Side-chain replacements in a minibinder against Porphyromonas 3-dehydroquinate dehydratase

Target sequence: MDITGRRIRVEIINGPNLQRIGRREPEIYGTRSMEDWLAEQRTAFSDSLEITYFQSNHEGALIDRLYTLDDEHVDAIILNAGAYSHTSLALADALRAITPPTLEVHISNIYAREEQRRHSLISEACVGVIAGFGLDSYRLALASIPTLLQQSK

Starting binder sequence: MKRLVIEVVVDRRKGTAKATVWIEDERGEVLEYLEEFERPTVDHDQVLAMLEKHNKDEYFVIIMRYIIN

Predicted starting complex, target first:
Amino acid sequence: MDITGRRIRVEIINGPNLQRIGRREPEIYGTRSMEDWLAEQRTAFSDSLEITYFQSNHEGALIDRLYTLDDEHVDAIILNAGAYSHTSLALADALRAITPPTLEVHISNIYAREEQRRHSLISEACVGVIAGFGLDSYRLALASIPTLLQQSK
Amino acid sequence: MKRLVIEVVVDRRKGTAKATVWIEDERGEVLEYLEEFERPTVDHDQVLAMLEKHNKDEYFVIIMRYIIN
């Protein structure tokens, strides 16, 4: 628990095709499933974070989940939107409409060969972006939440 | 909004990682270089320490890692 006795509630949301992490391209993404990795993070952060997880291949389901989390007053969202990062104005609009801050993550470095701003439609609706650390992108995001929540406004 | 950028470049040919921290304007022009170092590795604790040290204003935060093979 933190010093107030309340854990920070954070949900990790994975977009399309990300249910296959750990089963494909292990040289890039590692060999550990998202579910096994999440179990370790829940243990590691058990005193400070309540970590929940949602994955969908469906744009509308991702949007619906964002509004549900907004209604529930989740403290923060960590979003890897997969290809929808680059294509979904609807997802970007939903992120702008909700109150909880969203931290965007990517397993690979999407900026390595192209301009960062033009390739993610959702970044402008987020409080930051973490990219290129494999599964550690999510861990770095989790560990960063307290610092990022202390930003004013 | 200004950007706080933390970049880690892992060079597998040299066996090192270089961390660089800077502030950019909205157009991507560098306003100030804050920190730079090179070590055998840069782990997530070091990245978090750099974030905590430098995130003293309202920034859009960018944290990225490149790998050179």

The site on the target, 3-dehydroquinate dehydratase from Porphyromonas, comprised a strand, a neighbouring helix and the surrounding loops. In the starting design, the binder's fourth strand paired with target Val127, Val129 and Ala131 through backbone hydrogen bonds. The binder's first helix lay against target Arg139, Leu140, Ala143 and Ser144, and the following loop reached target Gln151. The binder had 69 residues, so every residue numbered above 100 here belongs to the target.

All structures were predicted, and the outcomes were computed from their interfaces rather than measured. Each variant carried one replacement and was compared with the template, the best design up to that point.

1. Leu48 to Tyr, in the binder's first helix, ranked far worse than the starting template. Leucine had rested on target Leu140, Ala143 and Ser144. Tyrosine kept the latter two and hydrogen-bonded to Thr147, but left Leu140, which binder Ile63 now touched. The long, polar-tipped ring probably fitted this patch less well than a branched aliphatic group.

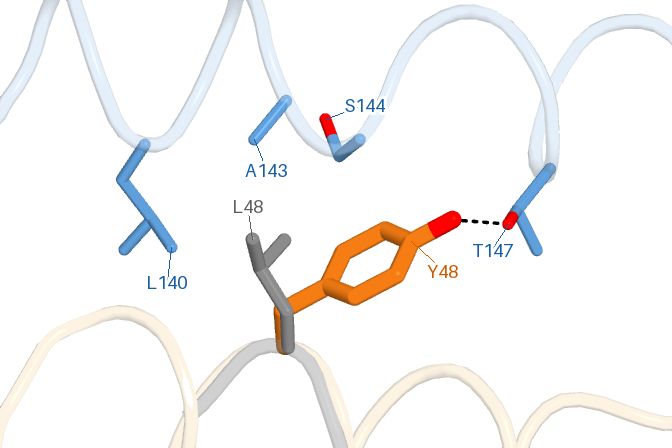
Leu48 to Tyr, with the old side chain in gray, the new one in orange, and target Leu140, Ala143, Ser144 and Thr147 in blue. These views use one predicted model apiece and draw its polar contacts as dashes; only those that persist from model to model count as bonds in the text.

2. Asn55 to Tyr, in the loop after that helix, scored far below the template. Asparagine had lain against target Gln151 and hydrogen-bonded to it, whereas the variant could not be placed reliably. A bulky ring may have been unable to reproduce the small amide's close polar contact.

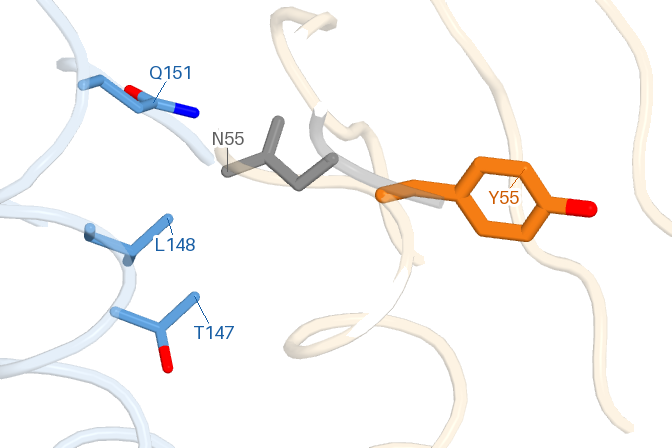
Asn55 to Tyr, laid onto the template's pose, near target Thr147, Leu148 and Gln151.

3. Ile63 to Phe, in the fourth strand, was expected to give a weaker binder. The backbone bonds to target Val129 and Ala131 survived, as did packing against Ile130 and Phe133. In the binder's helix, however, Val47 lost target Leu140 and His44 moved from Arg139 towards Asp136 and Phe133. The larger side chain may have crowded that helix.

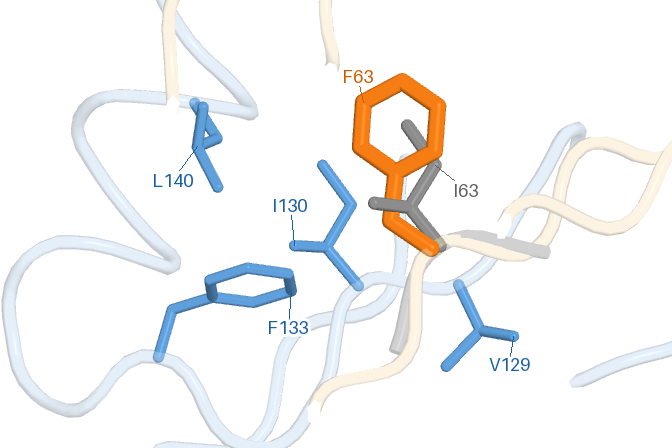
Ile63 to Phe among target Val129, Ile130, Phe133 and Leu140.

4. With Leu48 to Ala, the design ranked far worse. No dependable binding arrangement emerged, and a methyl group would hardly span the surface that leucine covered on target Leu140, Ala143 and Ser144. Together with the tyrosine result, this suggested a need for a nonpolar side chain of intermediate size.

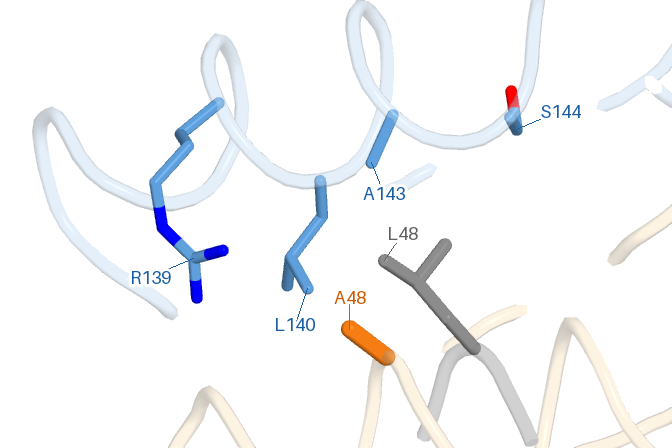
Leu48 to Ala opposite target Arg139, Leu140, Ala143 and Ser144.

5. Met64 to Ile, in the fourth strand, scored far below the template. Methionine had only grazed target Asn109, Tyr111, Ala131 and Phe133, yet the variant's placement became uncertain. Such light contacts did not explain so large a loss, although isoleucine's branch near the backbone may have fitted poorly where a flexible chain had passed.

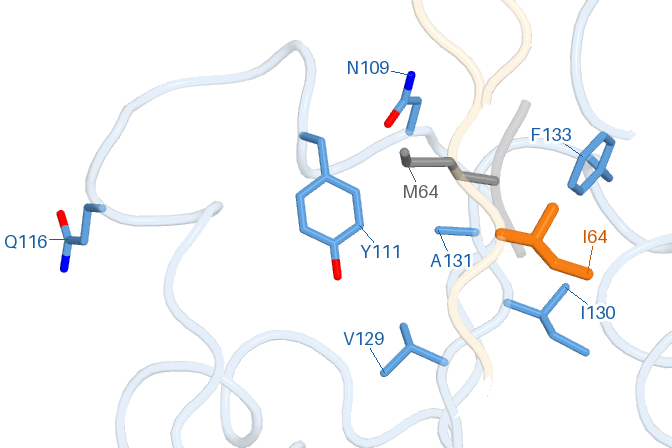
Met64 to Ile near target Asn109, Tyr111, Ala131 and Phe133.

6. Glu58 to Asp left the ranking about the same, and the template was retained. This loop glutamate had brushed target Lys153, and the shorter aspartate had no lasting partner. Contacts gained elsewhere, including binder Met64 against target Ala131, brought no net advantage.

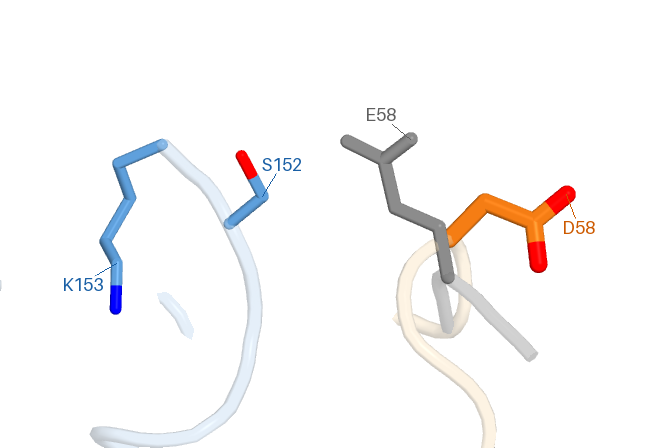
Glu58 to Asp beside target Ser152 and Lys153.

7. Ile63 to Gln scored about level with the template and was not kept. The binder shifted, and position 63 exchanged its strand pairing and packing for glancing contacts with target Tyr111, Ala131 and Phe133. The contacts did not explain why this was tolerated. Binder His44 and Val47 changed contacts just as in variant 3, so those changes alone were unlikely to account for phenylalanine's penalty.

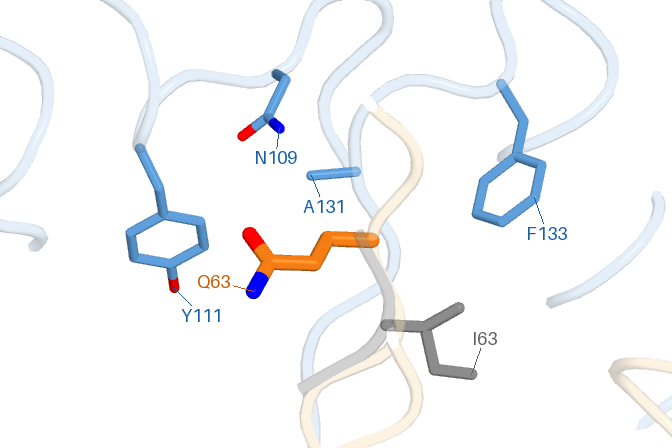
Ile63 to Gln, with the old binder laid onto the new pose, near target Tyr111, Ala131 and Phe133.

8. Leu51 to Ala, in the first helix, was expected to produce a far weaker binder. Leucine had made only slight contact with target Ser144 and Thr147, but without it the prediction settled on no trustworthy pose. It may have filled space at the interface or supported the binder's own fold, roles that its direct contacts would understate.

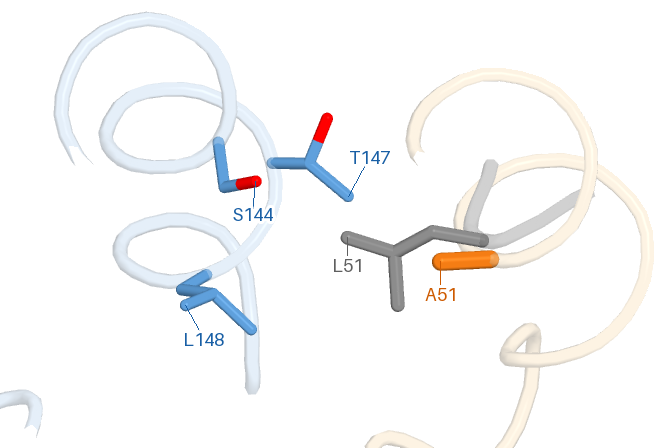
Leu51 to Ala, laid onto the template's pose, opposite target Ser144, Thr147 and Leu148.

9. Arg27 to Val made no appreciable difference to the ranking, so arginine stayed. The backbone of this loop residue had hydrogen-bonded to target Arg117, while valine made no persistent contact. That bond appeared dispensable.

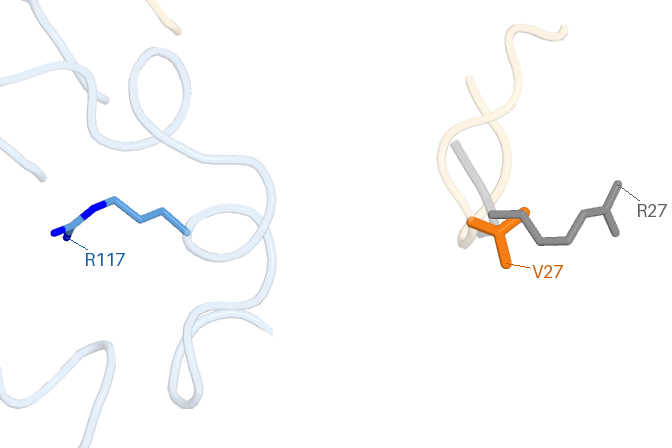
Arg27 to Val near target Arg117.

10. Arg65 to Phe, in the fourth strand, ranked worse. Phenylalanine preserved the backbone bonds to target Asn109 and Ala131 and the packing against Gly132 and Phe133. Its ring, however, could not donate the hydrogen bond that arginine's side chain had made to the backbone of Gly132, a likely source of the loss.

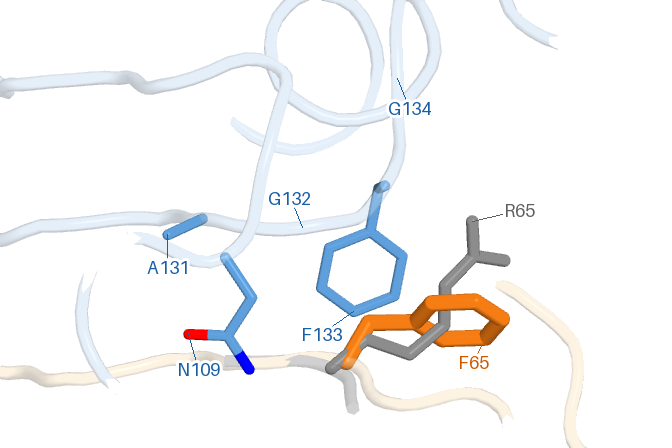
Arg65 to Phe beside target Asn109, Ala131, Gly132 and Phe133.

11. Arg65 to Gln scored above the template and was carried forward. Glutamine kept the backbone bonds, and its amide maintained the hydrogen bond to target Gly132. Binder His44 meanwhile left target Arg139 and hydrogen-bonded to Asp136, a switch also seen in variants that did not improve. A shorter, neutral donor may have satisfied Gly132 at less cost in side-chain ordering and desolvation.

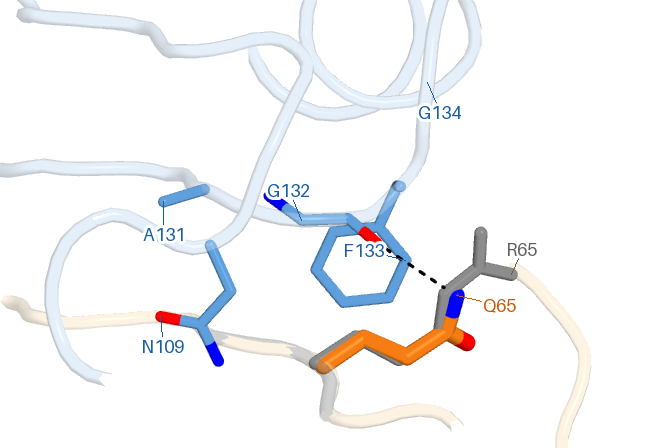
Arg65 to Gln beside target Asn109, Ala131, Gly132 and Phe133.

12. Tyr66 to Arg ranked alongside the new template and was set aside. Tyrosine, in the fourth strand, had leaned on target Asn109 and Ala112, whereas arginine scarcely reached Asn109. Aromatic packing here seemed to contribute little.

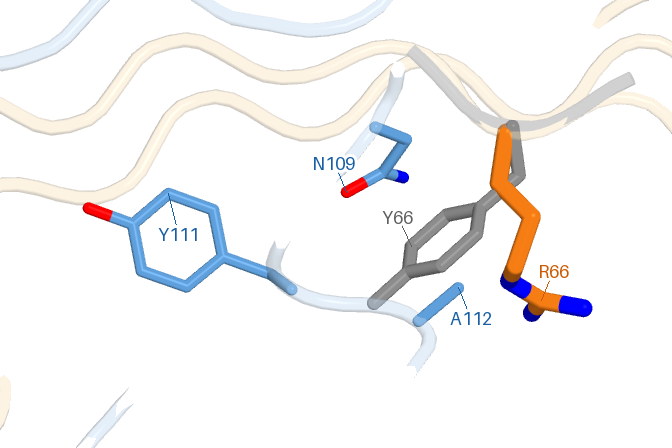
Tyr66 to Arg near target Asn109, Tyr111 and Ala112.

13. Met1 to Arg was expected to give a stronger binder, and this variant became the template. Methionine had found no stable partner, but arginine hydrogen-bonded to the backbone of target Glu124 and Cys126. Carbonyl groups at the end of a helix are often free to accept bonds from a long, positively charged donor. This gain apparently outweighed the loss of a bond between the backbone of binder Asp57 and target Gln151.

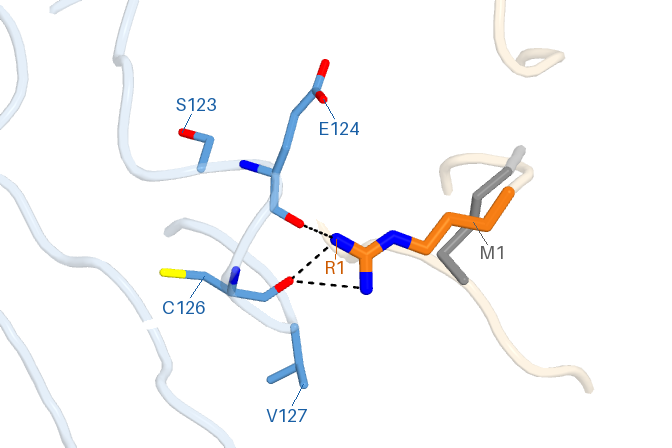
Met1 to Arg beside target Ser123, Glu124, Cys126 and Val127.

14. His44 to Arg, in the first helix, scored much the same as the template, which remained in place. Histidine had hydrogen-bonded to target Asp136 and nestled against it, Phe133 and Leu140. Arginine formed a salt bridge with Asp136 but also approached the positive charge of target Arg139. Attraction and repulsion may have roughly cancelled.

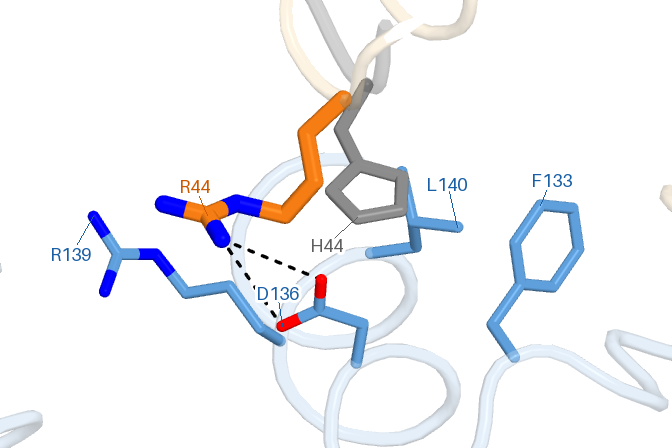
His44 to Arg among target Phe133, Asp136, Arg139 and Leu140.

15. Asp57 to Pro ranked better and joined Arg1 and Gln65 in the template. Aspartate had only skimmed target Gln151, whereas proline made a backbone hydrogen bond with the backbone of Ser152, necessarily through its own carbonyl. Nearby, binder Asn55 gained packing against target Thr147, and the backbone of binder Lys56 bonded to Gln151, although binder Val47 lost target Leu140. Proline's restricted geometry probably held the loop in a shape suited to the target's tail.

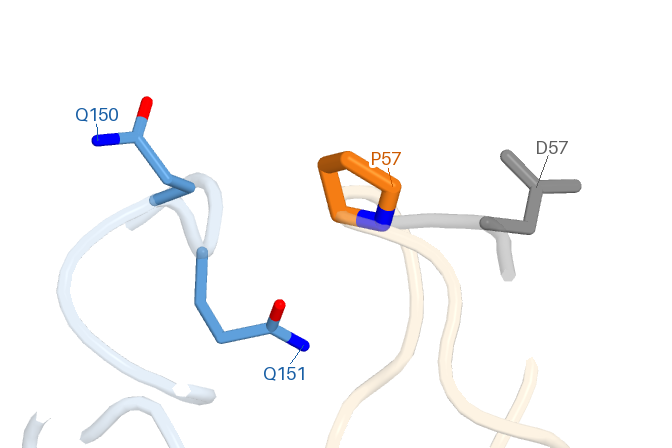
Asp57 to Pro, with the old binder laid onto the new pose, near target Gln150 and Gln151.

16. Gln65 to Leu scored below the template. Leucine retained the backbone bonds and the packing against target Gly132 and Phe133, but lacked the side-chain hydrogen bond to Gly132. Because leucine is close to glutamine in size, this reinforced the inference from phenylalanine that position 65 benefited from a donor.

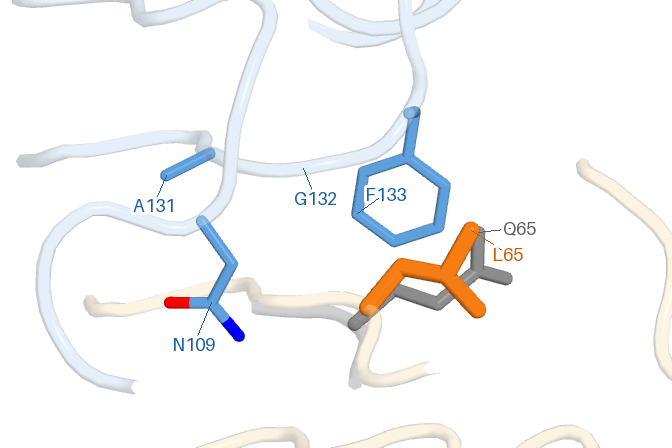
Gln65 to Leu beside target Asn109, Ala131, Gly132 and Phe133.

17. After Val61 to Gln, in the fourth strand, the ranking was essentially unchanged, and valine was kept. Valine had paired with target Val127 and Val129 and touched Leu148. In the variant the binder slid so that its Ile62 took over the pairing, while glutamine bonded to the backbone of target Ser123 and Cys126. Binder Arg1 and Lys56 lost their hydrogen bonds to the target, so the tie seemed to reflect a trade between different strand alignments.

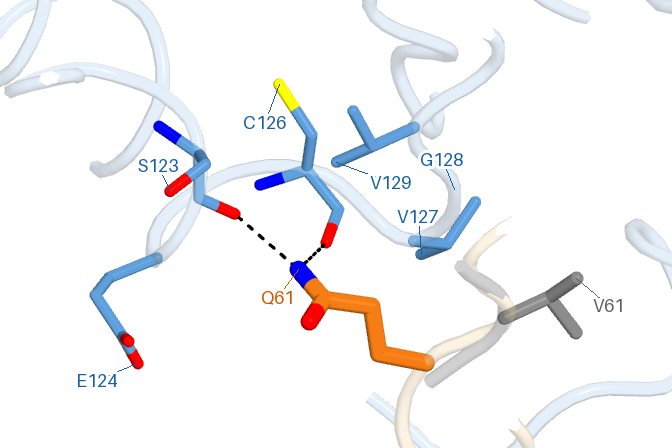
Val61 to Gln, with the old binder laid onto the new pose, near target Ser123, Cys126, Val127 and Val129.

18. Tyr66 to Ser was expected to bind about as well as the template and was not adopted. Packing against target Ala112 gave way to a hydrogen bond with Asn109. Elsewhere, binder Val47 regained target Leu140, while binder His44 lost its contact with Phe133 and its bond to Asp136. Position 66 again appeared permissive.

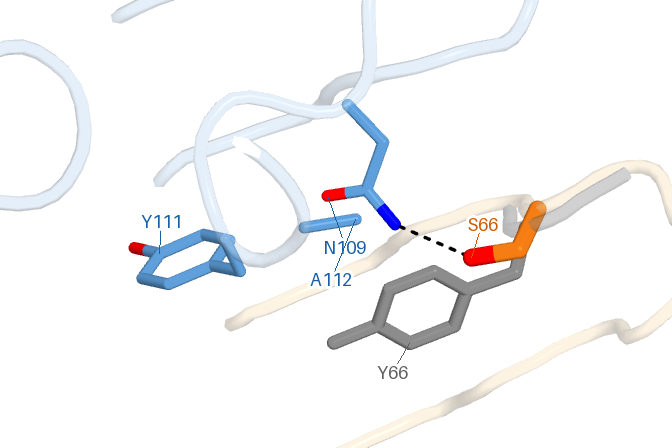
Tyr66 to Ser near target Asn109, Tyr111 and Ala112.

19. Ile63 to Leu scored on a par with the template and did not displace it. Leucine maintained the strand pairing and the contact with target Ile130 but no longer met Phe133, and binder Leu51 drew away from target Thr147. Of the side chains tried at position 63, only the aromatic one ranked worse, suggesting that bulk mattered more than exact shape.

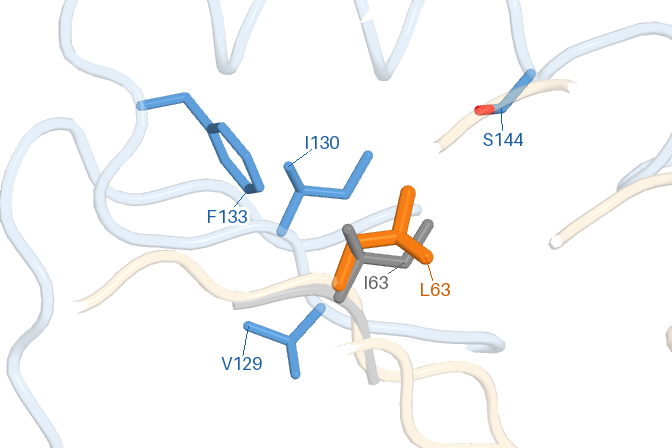
Ile63 to Leu among target Val129, Ile130, Phe133 and Ser144.

The best design overall was variant 15, which combined Arg65 to Gln, Met1 to Arg and Asp57 to Pro. It ranked far better than the starting design, and its interface was predicted with confidence.

Final binder sequence: RKRLVIEVVVDRRKGTAKATVWIEDERGEVLEYLEEFERPTVDHDQVLAMLEKHNKPEYFVIIMQYIIN

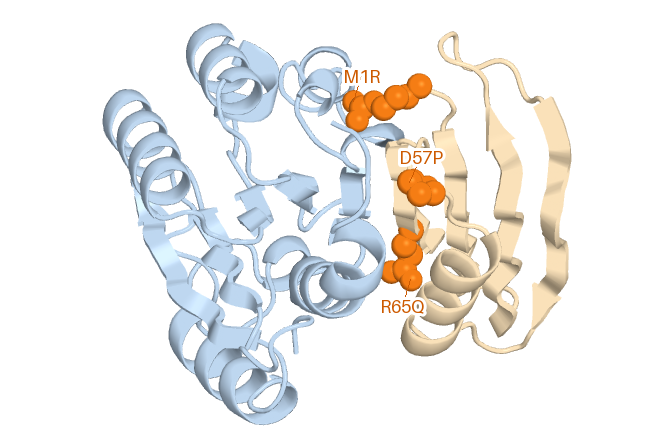
The final complex, with the target in pale blue, the binder in pale orange, and binder Arg1, Pro57 and Gln65 as orange spheres.

Against this target, the predictions favored a paired strand supported by a closely fitted helix. Binder positions 61, 63 and 65 supplied the backbone bonds to target Val127, Val129 and Ala131, while binder Phe60, which was never varied, covered target Ser123 and Cys126 through Val129. In the helix, medium-sized nonpolar side chains were preferred: Leu48 against target Leu140 and Ala143, and Leu51 against Thr147 and Leu148. Flexible Met64, beside target Tyr111, and the small amide of Asn55, bonded to Gln151, were each strongly preferred to the one alternative tried.

Around this core, the predictions rewarded hydrogen bonds to the target's backbone: a donor at position 65 for Gly132, with glutamine the best tried, arginine at position 1 for Glu124 and Cys126, and proline at position 57, whose carbonyl met Ser152. They disfavored alanine at 48 or 51, aromatic rings at 48, 55 or 63, isoleucine at 64, and nonpolar side chains at 65. Positions 27, 44, 58 and 66 tolerated the replacements tried, while glutamine at 61 or 63 held its rank with a shift in the modelled pose.